Side-chain swaps in a minibinder against a MoaD/ThiS family protein

The starting design is a helical minibinder of 83 residues that rests its second and third helices against a MoaD/ThiS family protein from Acidimicrobiales. None of these binders has been made or assayed, and all structures and binding effects are predictions.

Target: MPGSAATFWVRTGFPVPISDSGPGPEVFPMAVLRLFASARDAAGTRRDVFEAETVGDVLDAACERYGPDFGAVLEISRVWLNGSDTDRGAAVAEFDEVAVLPPVSGGA

Starting design: SEELEEEYIKKFEEKILELIEKFPKVSKKTKEKIRKRFMTNFKKMIKEADGDESDAELLYKFALSEFEAELKEAEKKAIKAAQ

Binder helix 3 lies across the target's strands, with L58, L59, K61, F62 and S65 covering a patch formed by target F36, W80 and L101. Around it, the binder's acids pair with target arginines: E48 with R40, D50 with R46, D55 with R34 and R46, and E66 with R78. On helix 2, binder M45 touches target V104. Swaps always refer to the binder, and each mutant is compared with the parent sequence, the best design so far.

1. D52G/L58M. Loop residue D52 only grazes target R46, while L58 rests on target F36 and W80. The pair is predicted to be neutral, and the parent stays. M58 keeps both aromatic contacts and reaches target R34 and A99, and G52 has no steady partner. Binder N41 gains a hydrogen bond to the target V104 backbone, but D50 loses its salt bridge to R46, so gains and losses may cancel.

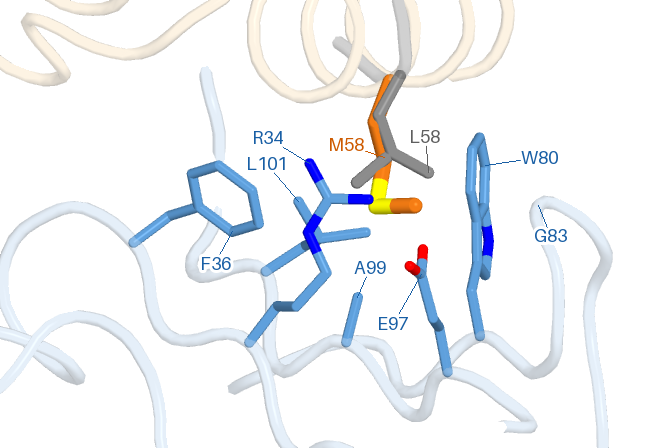
L58M near target R34, F36, W80 and A99, with the old side chain gray, the new one orange and target residues blue. Here and below, any dashes link polar atoms that lie close in one sampled model; only those that persist from model to model count as bonds in the text.

2. M45I/D52L. M45 leans on target V104, and D52 is at the fringe of target R46. Computed binding is about level, so neither swap is kept. I45 still meets V104 and L52 still hardly reaches R46, which suggests some tolerance at both positions.

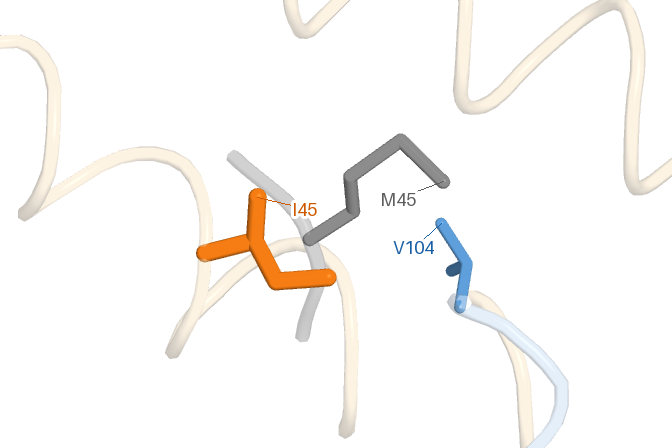
M45I beside target V104.

3. D55I/F62W/S65L. D55 pairs with target R34 and R46 and touches F36. F62 lies against target R78, W80 and L101, and S65 against W80. The mutant scores far below the parent and is dropped. The model finds no reliable placement for it. Removing a charge between arginines could be responsible, as could crowding W80 with larger side chains.

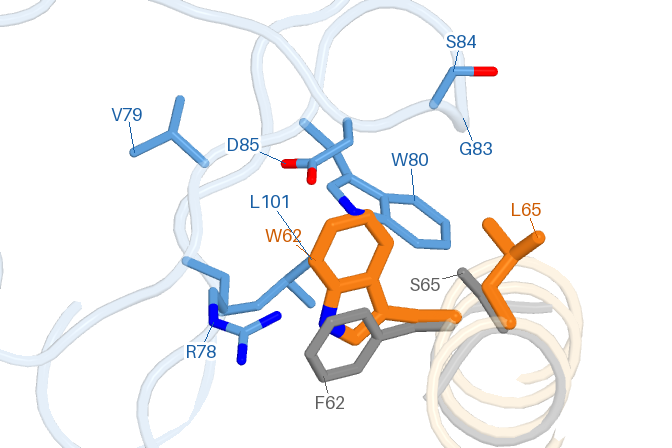
F62W and S65L, laid onto the parent's pose, near target R78, W80 and L101.

4. E48G/E57Q/F62H. E48 pairs with target R40 and touches A37, hydrogen-bonding to its backbone. E57 has no steady partner, and F62 sits on target R78, W80 and L101. Computed binding goes up, and this becomes the parent sequence. H62 keeps W80 and L101, adds V104 and hydrogen-bonds to the target P102 backbone. The G48 backbone bonds to R40, which now pairs with binder D50, while Q57 stays free. Binder F38 and N41 engage target S105 and V104, and E66 leaves R78 for P103 and V104. A ring that can both pack and hydrogen-bond plausibly suits position 62, though the swaps share the credit.

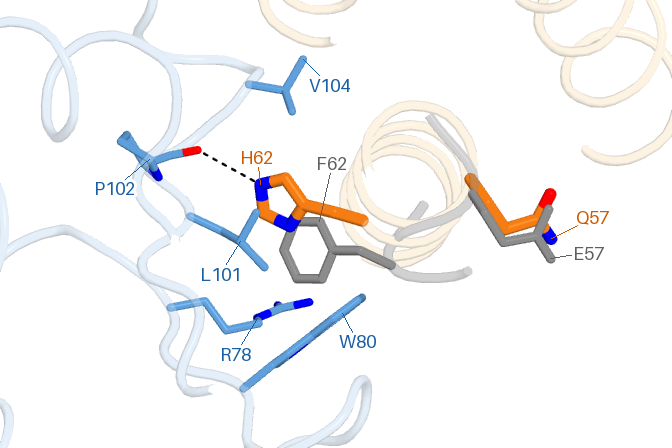
F62H and E57Q, with target R78, W80, L101, P102 and V104.

5. K44N/D55W/K61F. K44 makes no lasting contact. D55 pairs with target R34, R46 and R47, and K61 lies along target W80 and bonds to the G83 backbone. The combination is predicted to be deleterious and is set aside. The binder shifts: W55 spreads over target R34, F36, W80 and A99, N44 bonds to R40, and F61 finds no partner. The new packing apparently cannot repay the lost salt bridges of D55 and D50.

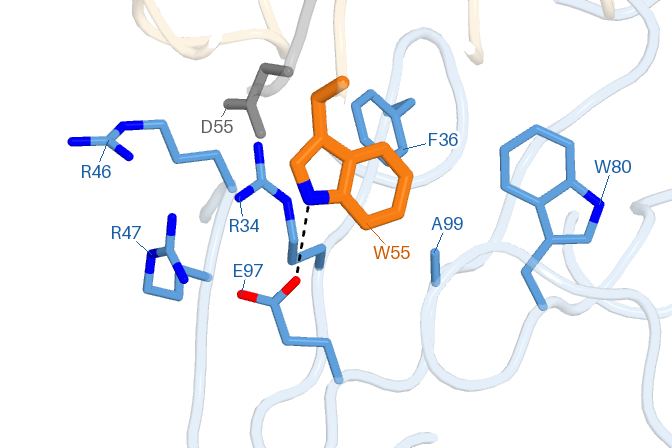
D55W among target R34, F36, R46, R47 and W80.

6. H62Q/E66M. H62 touches target W80, L101 and V104 and bonds to the P102 backbone. E66 rests on target P103 and V104 and bonds to the V104 backbone. By the model, this mutant is much less likely to bind, and the parent stands. No dependable pose emerges. Glutamine lacks the flat ring and methionine the carboxylate, so either swap might loosen the hold on this target loop.

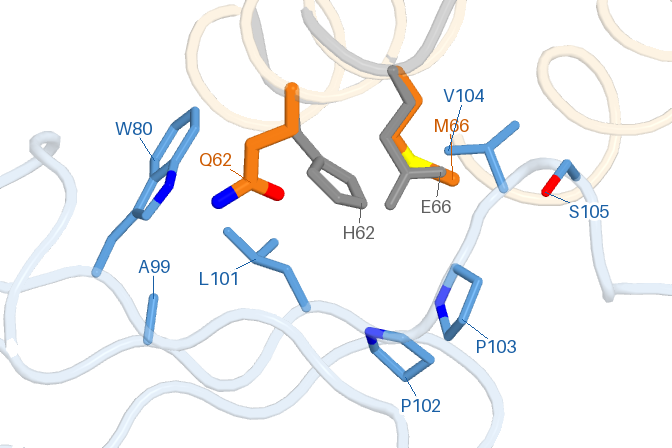
H62Q and E66M, laid onto the parent's pose, near target W80, L101 and P102 to V104.

7. S54K/E66H. S54 now only brushes target R34, while E66 holds the loop at target P103 and V104. Computed binding falls steeply, and the pair is discarded. With no trustworthy pose, the reason is a guess: lysine brings a positive charge near R34, and histidine may not reproduce the glutamate's backbone bond.

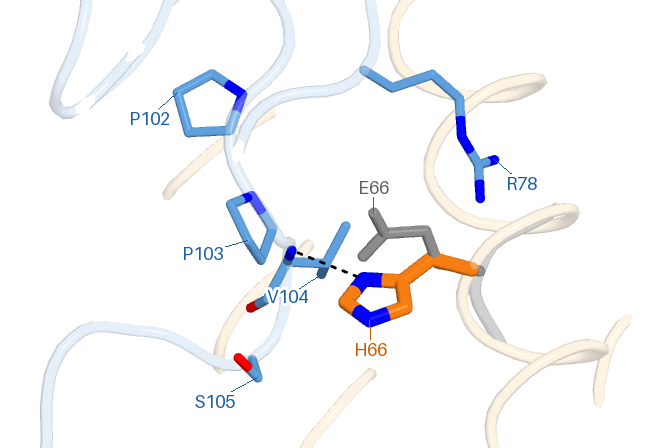
E66H near target R78 and P102 to S105.

8. N41Q/S54P/L58M. N41 touches target V104 and bonds to its backbone, S54 is just within reach of target R34, and L58 covers target F36, W80 and L101. The mutant scores far below the parent and is not kept. Q41 still touches V104 but loses the bond, P54 has no steady partner, and M58 adds A99. Binder F38 and D55 also let go of target S105 and R47. L58M was part of a neutral pair earlier, so suspicion falls more on the longer amide or on proline in helix 3.

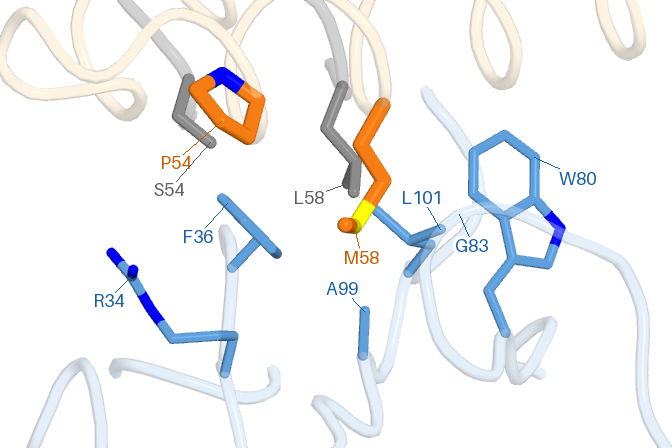
L58M and S54P, with target R34, F36, W80, A99 and L101.

9. S54E/E66K/E70Y. S54 and E70 make glancing contact with target R34 and S105 respectively, and E66 bonds to the target V104 backbone. The set is predicted to be strongly deleterious, leaving the parent in place. The model cannot settle on a pose. Charge reversal at 66, on an arginine-rich face, is a plausible cause but is not isolated.

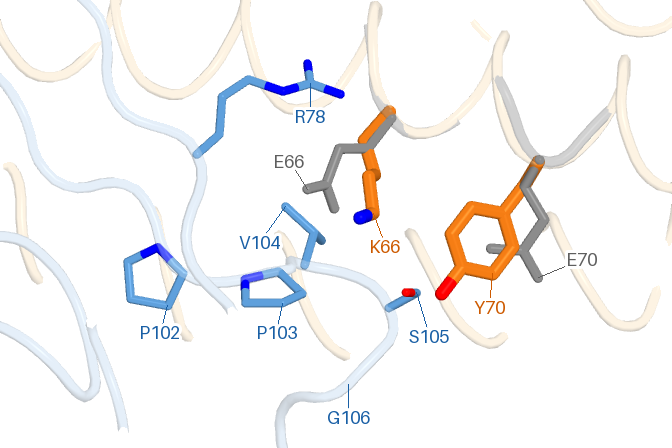
E66K and E70Y, laid onto the parent's pose, near target R78 and P102 to G106.

10. H62F/S65E/E66A. H62 and E66 bond to the target backbone at P102 and V104, and S65 hydrogen-bonds to target R78. Computed binding goes down, so the parent is retained. F62 packs against R78, W80, L101 and V104 but cannot make the backbone bond, and A66 scarcely reaches V104. E65 lies on W80, close to the like charge of target D85. Both the lost bonds and this repulsion could contribute.

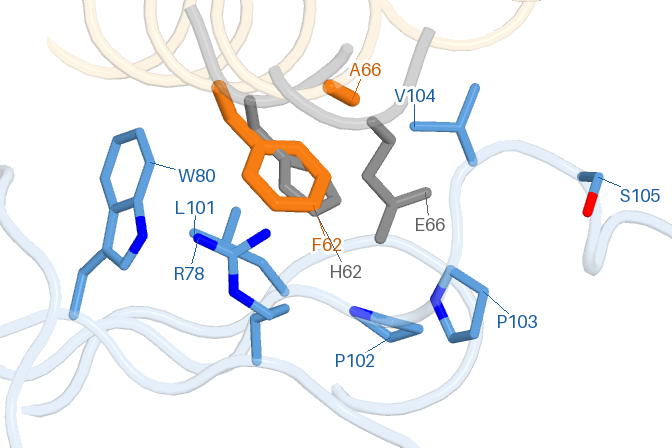
H62F and E66A, with target R78, W80, L101 and P102 to V104.

11. S54G/K61Q/E66D. S54 skims target R34, K61 contacts target W80 and the G83 backbone, and E66 contacts target P103 and V104. The mutant scores below the parent and is dropped. D66 keeps the V104 backbone bond but loses P103, Q61 keeps W80 but loses G83, and G54 has no steady partner. Shorter side chains seem to preserve only part of the fit.

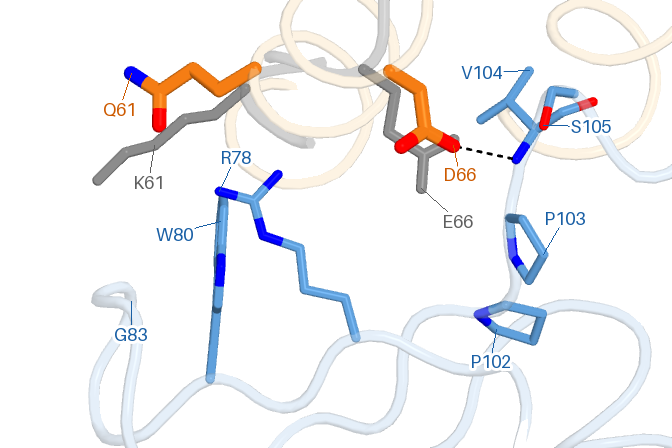
E66D and K61Q, with target W80, G83, P103 and V104.

12. I20L/L58I. I20, on helix 1, has no steady target contact, and L58 sits on target F36, W80 and L101. The pair is predicted to be beneficial and becomes the parent sequence. I58 keeps those partners and adds R34, while L20 remains off the interface. The branched isoleucine may fit this patch more closely, but an effect of L20 on the binder's fold cannot be excluded.

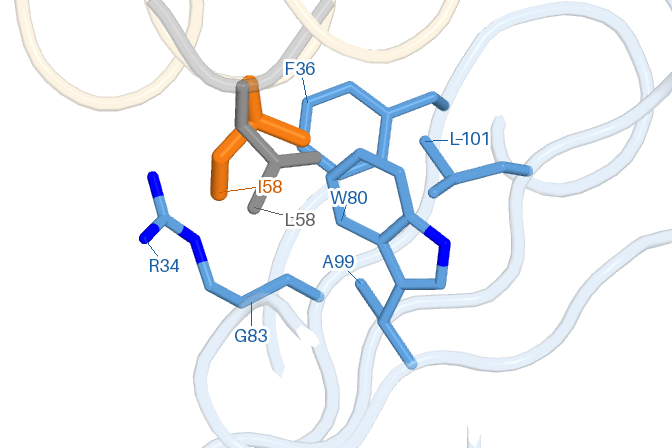
L58I against target R34, F36, W80 and L101.

13. R37K/D50E/S54N. Binder R37 grazes target S105, D50 pairs with target R40, and S54 hydrogen-bonds to target R34 in this parent. The mutant is less likely to bind, by the model, and is not carried forward. K37 settles on S105 and E50 pairs with both R40 and R46, while N54 loses the bond to R34. That loss may matter, but the contacts do not clearly explain the decline.

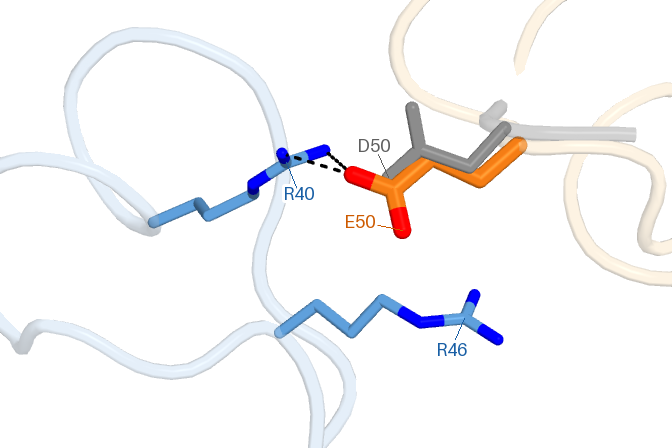
D50E with target R40 and R46.

14. N41K/H62N. N41 bonds to the target V104 backbone. H62 bonds to the target P102 backbone and touches R78, W80 and L101. Computed binding drops sharply, and the parent stays. K41 lies against V104 and S105, and N62 bonds to R78 while still touching W80 and L101. Both backbone bonds are gone, which suggests that merely touching this loop is not enough.

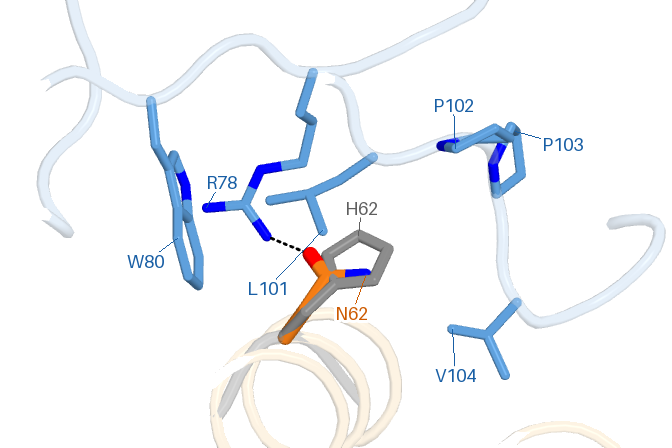
H62N near target R78, W80, L101 and P102.

15. F38R/D50E/E66S. F38 covers target V104 and S105, D50 pairs with target R40, and E66 holds target P103 and V104. This mutant scores far below the parent and is set aside. R38 and S66 hardly reach V104, and binder N41 loses its backbone bond there. E50 again pairs with R40 and R46, which apparently cannot offset releasing the V104 loop.

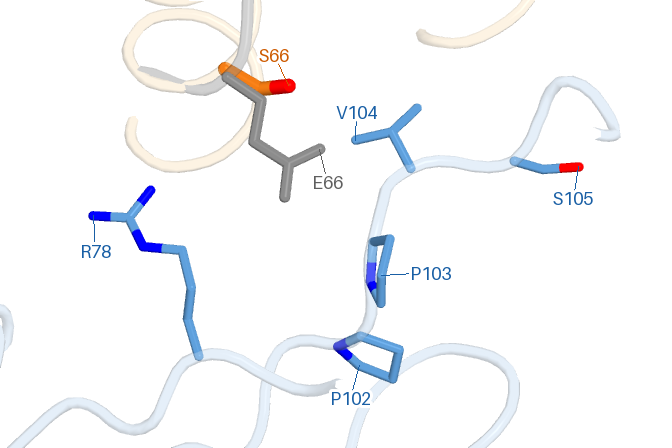
E66S near target R78 and P102 to S105.

16. D55N/E66R. D55 pairs with target R34, R46 and R47, and E66 bonds to the target V104 backbone. The swaps are predicted to be severely deleterious and are not kept. No credible pose is found. Removing two acids and adding an arginine probably suits this positively charged face poorly.

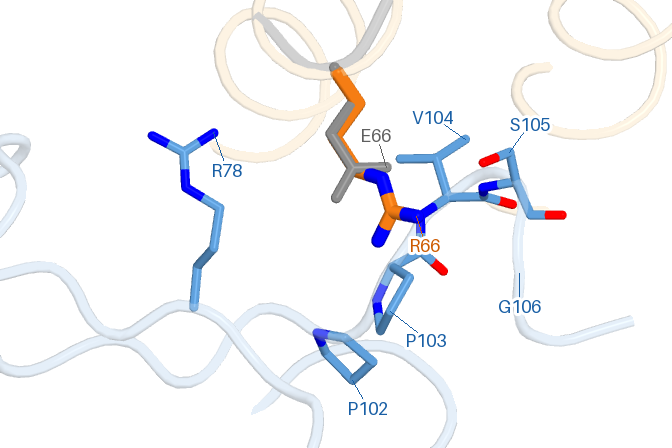
E66R, laid onto the parent's pose, near target R78 and P102 to G106.

17. D50L/D55N/S65G. D50 pairs with target R40, D55 with target R34, R46 and R47, and S65 bonds to target R78. By the model, binding is much less likely, so the parent holds. L50 only brushes R46, and G65 has no steady partner. N55 keeps F36 and a hydrogen bond to R34 but forms no salt bridges, and binder D52 loses its pairing with R47. Asparagine is close to aspartate in shape, which points to charge as an important part of the loss.

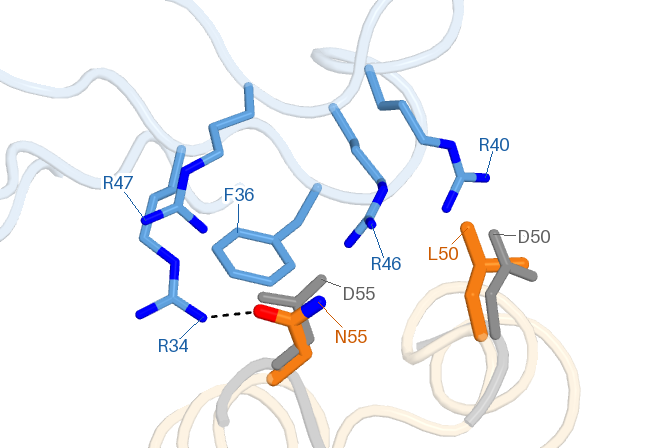
D55N and D50L among target R34, F36, R40, R46 and R47.

18. L64A/S65E. L64 has no steady target contact, and S65 hydrogen-bonds to target R78. Computed binding goes up, and the mutant becomes the parent sequence. E65 forms a salt bridge with R78, binder H62 gains a hydrogen bond to the same arginine, and A64 stays clear. The charge pair is the likeliest reason, though L64A may contribute. S65E also appeared in mutant 10, where H62 and E66 were replaced and it sat near target D85, so its value may depend on its neighbors.

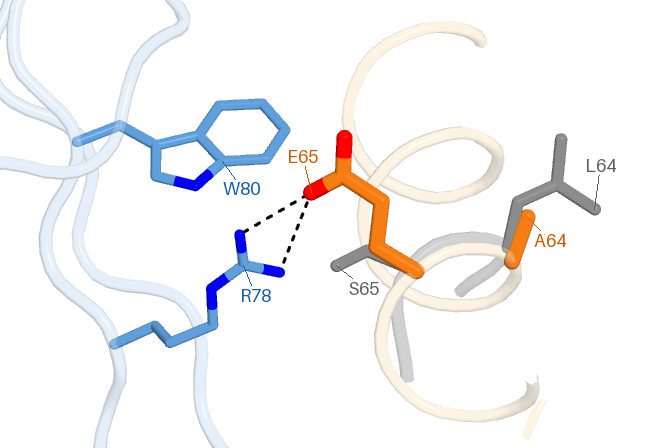
S65E and L64A, with target R78 and W80.

Mutant 18 is the best design overall, and its predicted binding is far above the start, with a confidently modelled interface. It carries I20L/E48G/E57Q/L58I/F62H/L64A/S65E.

Final design: SEELEEEYIKKFEEKILELLEKFPKVSKKTKEKIRKRFMTNFKKMIKGADGDESDAQILYKHAAEEFEAELKEAEKKAIKAAQ

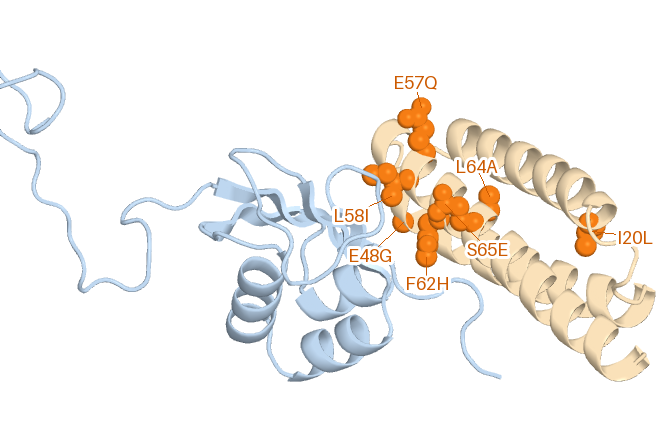
The final complex, with the target pale blue, the binder pale orange and side chains that differ from the start as orange spheres.

The predictions favor a binder with a hydrophobic center and an acidic rim. At the center, binder I58 and L59 cover target F36, with I58 and the long side chain of K61 also on W80. Histidine is the favored residue at 62, where it lies on target W80 and L101 and hydrogen-bonds to R78 and the P102 backbone. On the rim, binder D55 meets target R34, R46 and R47, supported by D50 at R40 and R46, D52 at R47 and E65 at R78. A small serine at 54 bonds to R34. The target's V104 loop calls for nonpolar cover from binder F38 and M45, together with backbone hydrogen bonds from N41 and E66.

The predictions argue against neutralizing D55, adding positive charge near the target's arginines, or trading backbone hydrogen bonds for extra packing. Every mutant that replaces N41, S54, D55, H62 or E66 scores below its parent, although each also carries other swaps, so these preferences remain inferences.